# Shaping an antibody interface against a clostridial metallopeptidase family protein

The target, a metallopeptidase family protein from Clostridia: MDAFPSINEILEILNEIAEEIPGEFFRRLNKGIILLPDYKLHKNSKDPNKLYVMGEYSSDITGRQIRIYYGSLKKVYHDMPLEILKVKLKDVLLHEFTHHLESLAGENNLEIKDATALAKYMENDF

The starting antibody Fv: VH: QVQLVQSGAEMKKPGASVKVSCKASGYTSTKDVFHWVRQAPGQGLEWMGWIALYNGETNYAQKFQDWVTMTRDTSINTAYMELRLRSDDTAVYYCARSYSINRGSGMDDWGQGTLVTVSS VL: DIQMTQSPSFLSASVGDRVTITCRASQGINKFLAWYQQKPGKAPKLLIYAAEVLHRGVPSRFGGSGSGTEFTLTISSLQPEDFATYYCQQGYEVPLTFGPGTKVEIK

A model of the two together, with the target as the first chain:
Amino acid sequence: MDAFPSINEILEILNEIAEEIPGEFFRRLNKGIILLPDYKLHKNSKDPNKLYVMGEYSSDITGRQIRIYYGSLKKVYHDMPLEILKVKLKDVLLHEFTHHLESLAGENNLEIKDATALAKYMENDF
Amino acid sequence: QVQLVQSGAEMKKPGASVKVSCKASGYTSTKDVFHWVRQAPGQGLEWMGWIALYNGETNYAQKFQDWVTMTRDTSINTAYMELRLRSDDTAVYYCARSYSINRGSGMDDWGQGTLVTVSS
Amino acid sequence: DIQMTQSPSFLSASVGDRVTITCRASQGINKFLAWYQQKPGKAPKLLIYAAEVLHRGVPSRFGGSGSGTEFTLTISSLQPEDFATYYCQQGYEVPLTFGPGTKVEIK
């Protein structure tokens, strides 16, 4: 028996969290948010003190995407109570949205407003 | 608990347009995307594009770019696909939903399909 | 565009057999691959996403594996209700593309 939620349970939690995020933050996120089964190590990761990448933001010619790594979440949050895990998952997701909005802000002024709105949203959840 | 119910079958002539609706009933999220996928008789599946319910943002397969328009009405949780028809567009047209998290990874729920028959 | 191929195109097997269907992408797609089951006259049903994750409610006899360009769908013990056509679909880039399908017939 694995006490850490299954990948489908994490997917459900992440979708609940995404519903709370203001919809304008999804603008031009054409490849969406993808939950991958793998873990990913940070390029500066060193044994035995591994550094896991839990989320990342990708922007290339094919589009803009947030990637969440289930394997990394499991490695880092293995014993975490569910209520705390939901808070951590929200933090991971909002962190990647911050990168998305900052990337859009580098292209035009409308994106600066969106980054400000996200910052205010994150402050209200604290 | 989400069901996708599409409008009924249509018979059209080449040059006409068809507008297929896809209503989500039950619990829905504004962050979902709705795909349109077609299947000609005896053939495989062909992705046409998607629309984000939240803001109406679309992404069309280039093949359909000049022929299809996807819209939505969030007040009734309904997506629409309008296609300017040619003689080879006879197919069953499906709407399908994916969560924002699974956008390109999988289409979780599918409508029953709408047969559009194009005859001269 | 990413071309998807499947083999075999047709497969005939007995109840209880292990069935393997393969899917190949024309370029690397990481694990952005889904499998669908479609029965005659019905909409497709999602079986597997992210190459290996069973969708909710899918029987455990179904399994997926692969990464990059080569992927497999396995049915460990074929059941009569598994008569269907199976499609893979890449979700790596638009346009999203499907394989041509594999029709599974039960002897």

The site includes a helical face running from target I7 to E19, a stretch around F26 to G32, and a hydrophobic strand from I33 to L36, with D38 and R67 offering charges. Residues are numbered sequentially along each chain, not by an antibody scheme. All structures and binding effects here are computed, not measured.

## The helical face and its flanks

Is the variant with heavy-chain K31→Y and light-chain E52→I predicted to strengthen or weaken binding? It is predicted to weaken it, so the starting design remains the parent, the best design so far.

Heavy-chain K31 hydrogen-bonds to the backbone of target A18, E19 and I21, where a helix ends and exposed carbonyls suit a positive charge. Tyrosine packs there but bonds to the I21 and G23 backbone instead. Light-chain 52 touches target P37 either way, making the lost lysine the likelier cause.

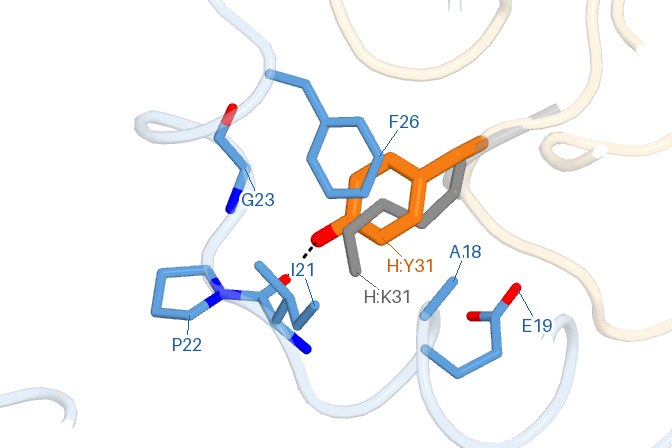
Heavy-chain K31→Y near target A18, E19 and I21, with the old side chain gray, the new one orange and target residues blue. Each close-up shows one of several predicted models, with close polar atoms joined by dashes; only those that persist from model to model count as bonds in the text.

With heavy-chain I101→T and light-chain Y49→F, does predicted binding drop? No, it holds steady, and the parent stays.

Threonine gives up isoleucine's contact with target L11 but keeps L14, N15 and I33, adding a hydrogen bond to N15. Phenylalanine, lacking a hydroxyl, rests against target N8 where tyrosine bonds to it. Gains and losses may cancel.

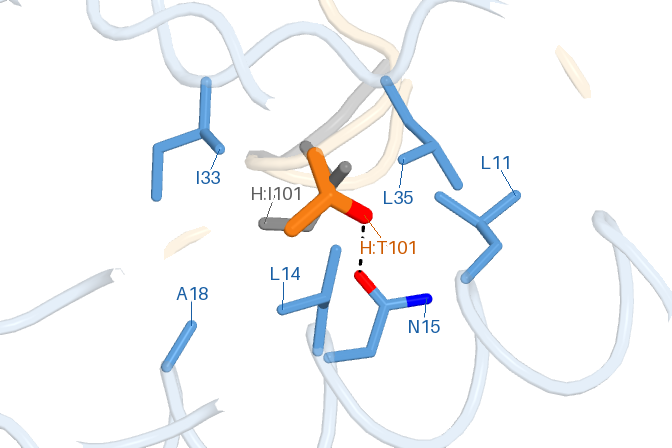
Heavy-chain I101→T among target L11, L14, N15 and I33.

Do heavy-chain Y99→T and light-chain E52→V improve recognition of the target? No, modelled recognition is essentially unaffected, and neither swap is kept.

Threonine preserves tyrosine's contact with target N15 and adds a hydrogen bond to it, as does neighboring heavy-chain S100. Valine, like glutamate, lies against target P37. Extra hydrogen bonds need not pay, perhaps because they replace bonds to water.

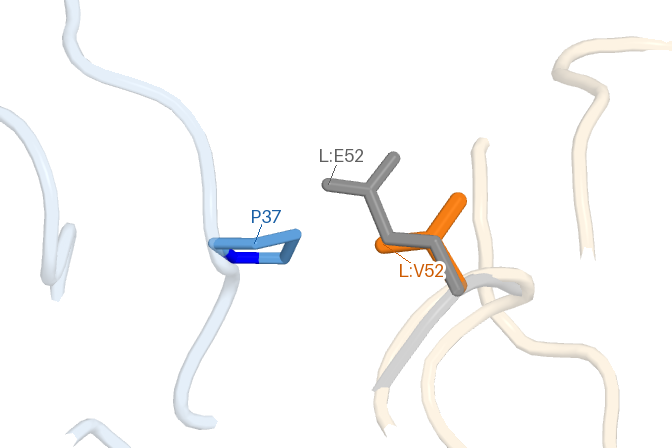
Light-chain E52→V beside target P37.

Should heavy-chain E57→Y with heavy-chain I101→M tighten or loosen binding? The prediction is looser binding, so both are discarded.

Glutamate only grazes target F26 to R28, and tyrosine finds no lasting contact. Methionine meets the same target residues as isoleucine: L11, L14, N15 and I33. The contacts leave the decline unexplained, though a longer, more flexible side chain may fit less well.

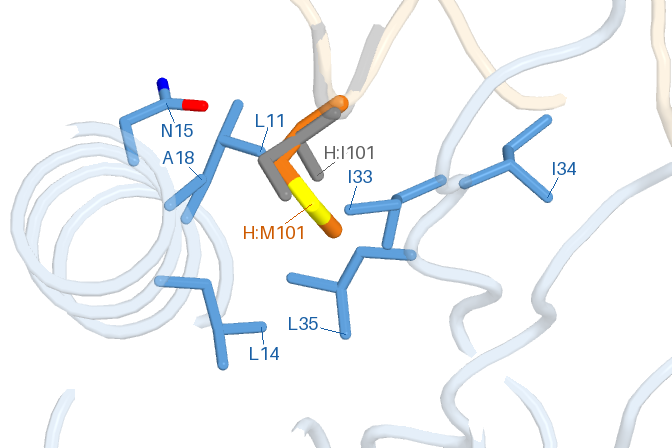
Heavy-chain I101→M among target L11, L14, N15 and I33.

Take heavy-chain K31→M with heavy-chain E57→Y: does computed binding fall? Yes, sharply, and the parent stands.

This variant cannot be placed reliably on the target, so its contacts are unknown. Methionine resembles lysine in length but lacks the ammonium group that bonds to the target backbone. That fits the earlier loss on replacing heavy-chain K31, although E57→Y has also appeared in a losing pair.

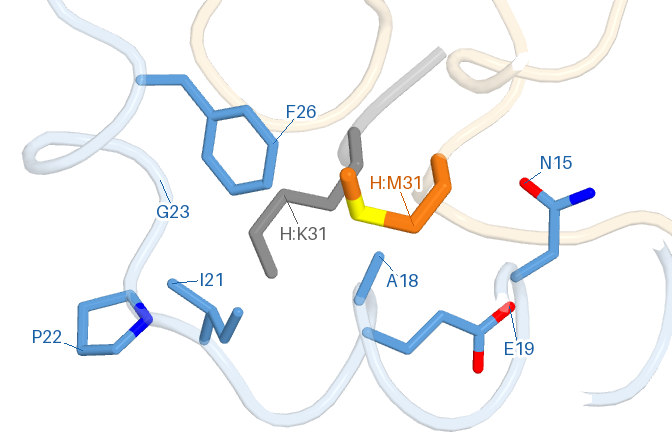
Heavy-chain K31→M near target A18, E19, I21 and F26.

## The central loop and hydrophobic pocket

Is the target better recognized with heavy-chain T30→S and R103→P? No, predicted recognition is about the same, and the parent is retained.

Serine hydrogen-bonds to target E19, which threonine hardly reaches. Proline loses arginine's bond to the target L29 backbone but still lies against G32. The arginine appears dispensable, at least in this pairing.

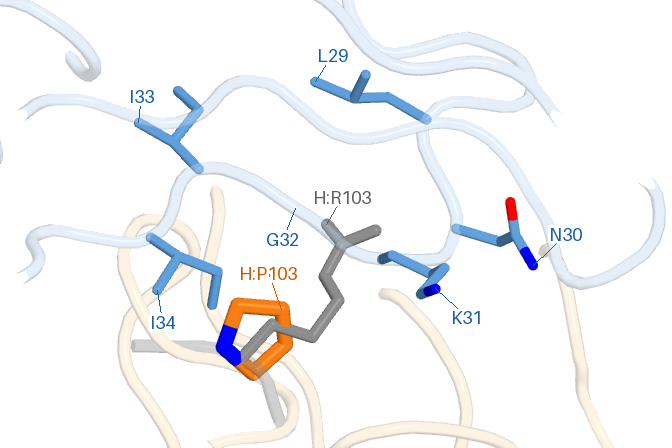
Heavy-chain R103→P beside target L29 through I34.

Are heavy-chain I101→F and light-chain K31→W expected to strengthen or weaken binding? They are expected to weaken it greatly, and both are dropped.

No trustworthy arrangement of the complex emerges. In the parent, heavy-chain I101 sits between the target's helix and strand, while light-chain K31 forms a salt bridge with target D38. Phenylalanine may overfill that pocket, and tryptophan cannot supply the charge; either could be responsible.

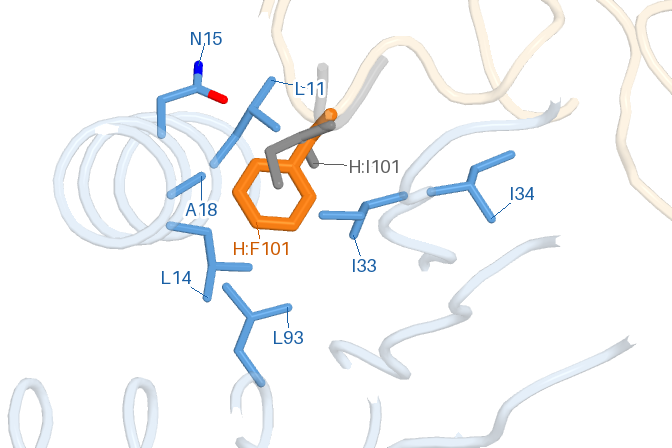
Heavy-chain I101→F among target L11, L14, A18 and I33.

Consider heavy-chain I101→V with light-chain N30→E: does predicted binding drop? No, it climbs, and this variant becomes the parent.

Valine keeps isoleucine's packing against target L11, L14, N15 and I33, and its backbone now bonds to N15. Glutamate forms a salt bridge with target R67, where asparagine has no stable partner. Elsewhere, light-chain R56 pairs with target E12. Compact packing and complementary charges plausibly help, but neither swap is tested alone.

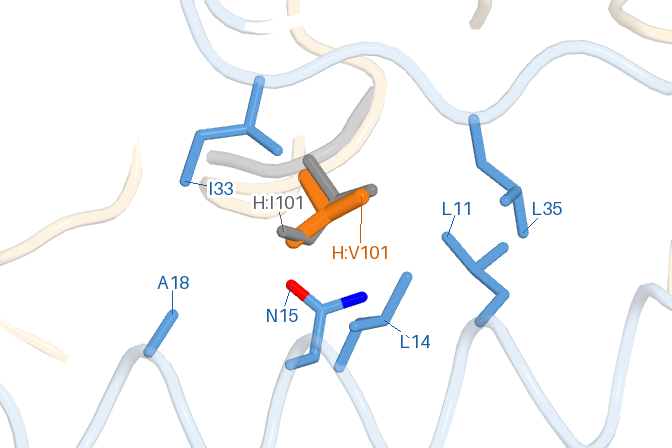
Heavy-chain I101→V among target L11, L14, N15 and I33.

## The rim of the site

Do light-chain E30→P and L54→F confer better recognition? No, modelled recognition worsens, and neither is kept.

Proline removes the new salt bridge, and light-chain F32 also loses touch with target R67. Light-chain 54 bonds to target N8 through its backbone with either side chain, so the loss around R67 is the more likely explanation.

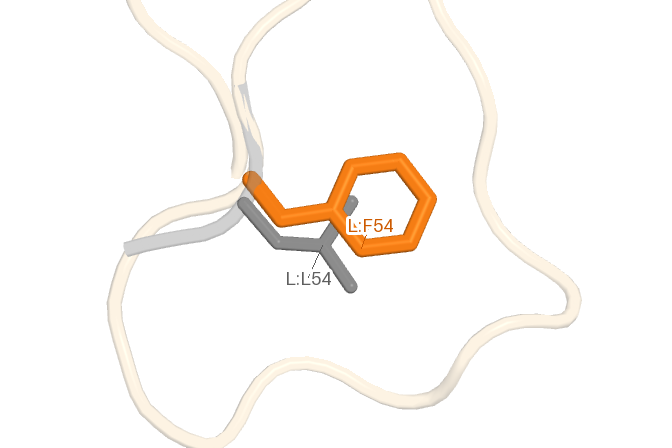
Light-chain L54→F, with no target residue close enough to draw.

Which way do heavy-chain Y54→A and light-chain Y49→Q move predicted binding? They weaken it, leaving the parent in place.

In this parent, heavy-chain Y54 covers target G23 and F26 and bonds to the F26 and R27 backbone; alanine holds none of this. Glutamine loses the light-chain tyrosine's bond to target N8 and only brushes L11. Either ring may provide useful surface contact.

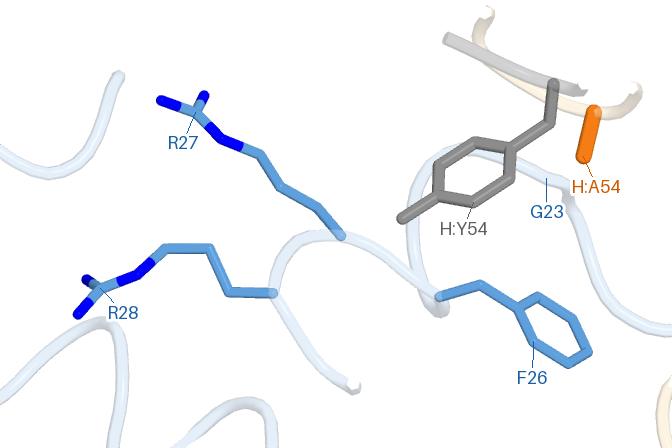
Heavy-chain Y54→A near target G23, F26 and R27.

With heavy-chain Y54→F and light-chain A50→I, does computed binding decline? No, it stays roughly level, and the parent is unchanged.

Phenylalanine keeps the packing against target G23 and F26 without tyrosine's hydrogen bonds. Isoleucine reaches target I34 and P37, whereas alanine merely skims L35 and P37. Either the hydroxyl matters little or the added packing offsets its loss.

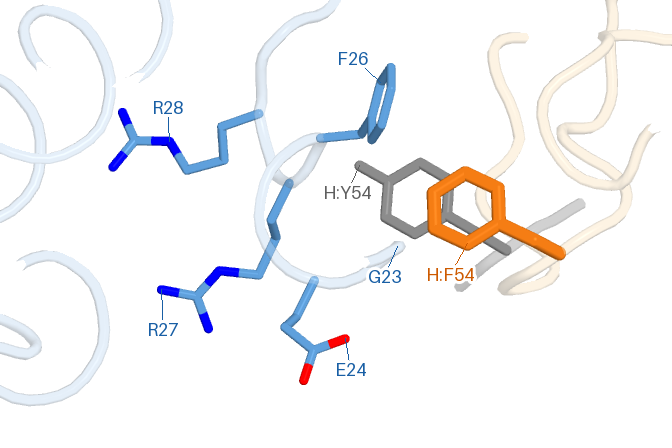
Heavy-chain Y54→F near target G23, E24, F26 and R27.

## CDR-H3 along the target strand

Does recognition improve with heavy-chain N102→L and light-chain P95→S? Yes, it is predicted to improve, and both swaps enter the parent.

Leucine touches target L11, as asparagine does, but hydrogen bonds to the target I33 and L35 backbone are absent in this model. Light-chain 95 has no persistent target contact either way, though neighboring V94 gains one with target K31. A nonpolar partner for L11 or a more pliable CDR-L3 might help; the contacts do not settle it.

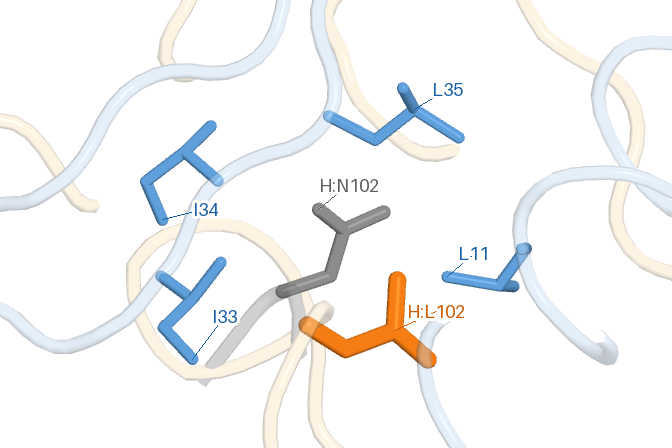
Heavy-chain N102→L beside target L11, I33 and L35.

Are heavy-chain Y99→P and R103→H predicted to strengthen or weaken binding? They are predicted to strengthen it, and this variant takes over as parent.

Proline retains tyrosine's contact with target N15. Histidine lies against target K31 and G32, while arginine in the preceding parent meets only G32. Proline may also steady CDR-H3 in a suitable shape, but the swaps' contributions cannot be separated.

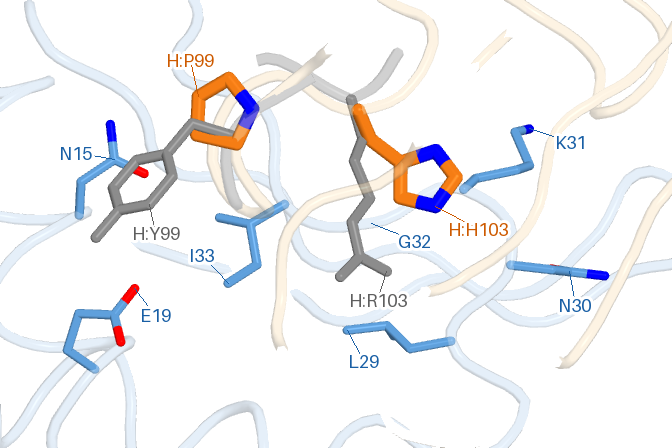
Heavy-chain Y99→P and R103→H with target N15, K31 and G32.

Judge heavy-chain Y54→S with heavy-chain V101→I: does predicted binding drop? No, it holds about steady, and neither swap is adopted.

Serine keeps only G23 from tyrosine's contacts with target G23, E24, F26 and R27, while isoleucine matches valine's contacts. Heavy-chain T30 gains hydrogen bonding to target E19, and heavy-chain E57 meets target R27, possibly compensating. A ring at heavy-chain 54 therefore seems not to be essential.

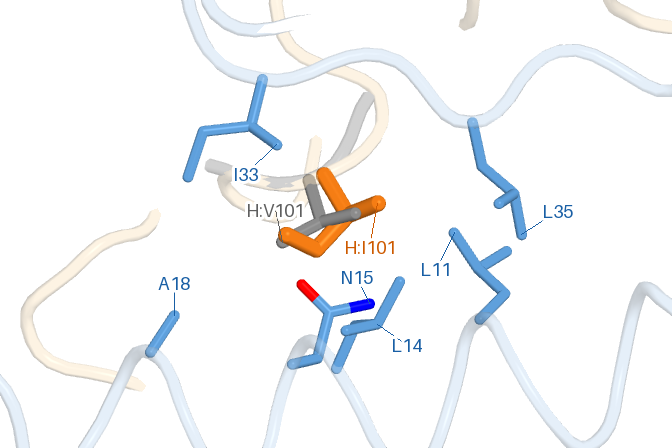
Heavy-chain V101→I among target L11, L14, N15 and I33.

## The whole interface

The best design carries heavy-chain Y99→P, I101→V, N102→L and R103→H with light-chain N30→E and P95→S. It is predicted to bind far better than the starting antibody, with a confidently modelled interface.

Its sequence: VH: QVQLVQSGAEMKKPGASVKVSCKASGYTSTKDVFHWVRQAPGQGLEWMGWIALYNGETNYAQKFQDWVTMTRDTSINTAYMELRLRSDDTAVYYCARSPSVLHGSGMDDWGQGTLVTVSS VL: DIQMTQSPSFLSASVGDRVTITCRASQGIEKFLAWYQQKPGKAPKLLIYAAEVLHRGVPSRFGGSGSGTEFTLTISSLQPEDFATYYCQQGYEVSLTFGPGTKVEIK

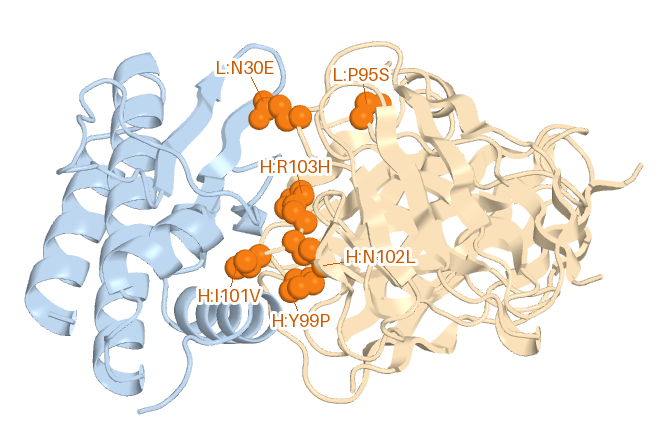
The final complex, with the target pale blue, the antibody pale orange and side chains that differ from the start as orange spheres.

The predictions favor a CDR-H3 that fits compactly between the target's helix and strand. Heavy-chain 101 suits a beta-branched side chain such as valine or isoleucine, while the backbones of heavy-chain S100 and L102 pair with target I33 in the final model. Heavy-chain P99, L102 and H103 and light-chain S95 are favored, though each arrives with another swap.

Around this core, the predictions favor heavy-chain lysine 31 at the target's helix end, light-chain glutamate 30 opposite target R67, and light-chain lysine 31 opposite target D38. An aromatic ring at light-chain 49 appears to suit target N8 and L11, while heavy-chain 54 tolerates tyrosine, phenylalanine or serine in the combinations tried.

They disfavor variants that remove those charges, put methionine or phenylalanine at heavy-chain 101, place tyrosine at heavy-chain 57, or strip the rings from heavy-chain 54 and light-chain 49 together.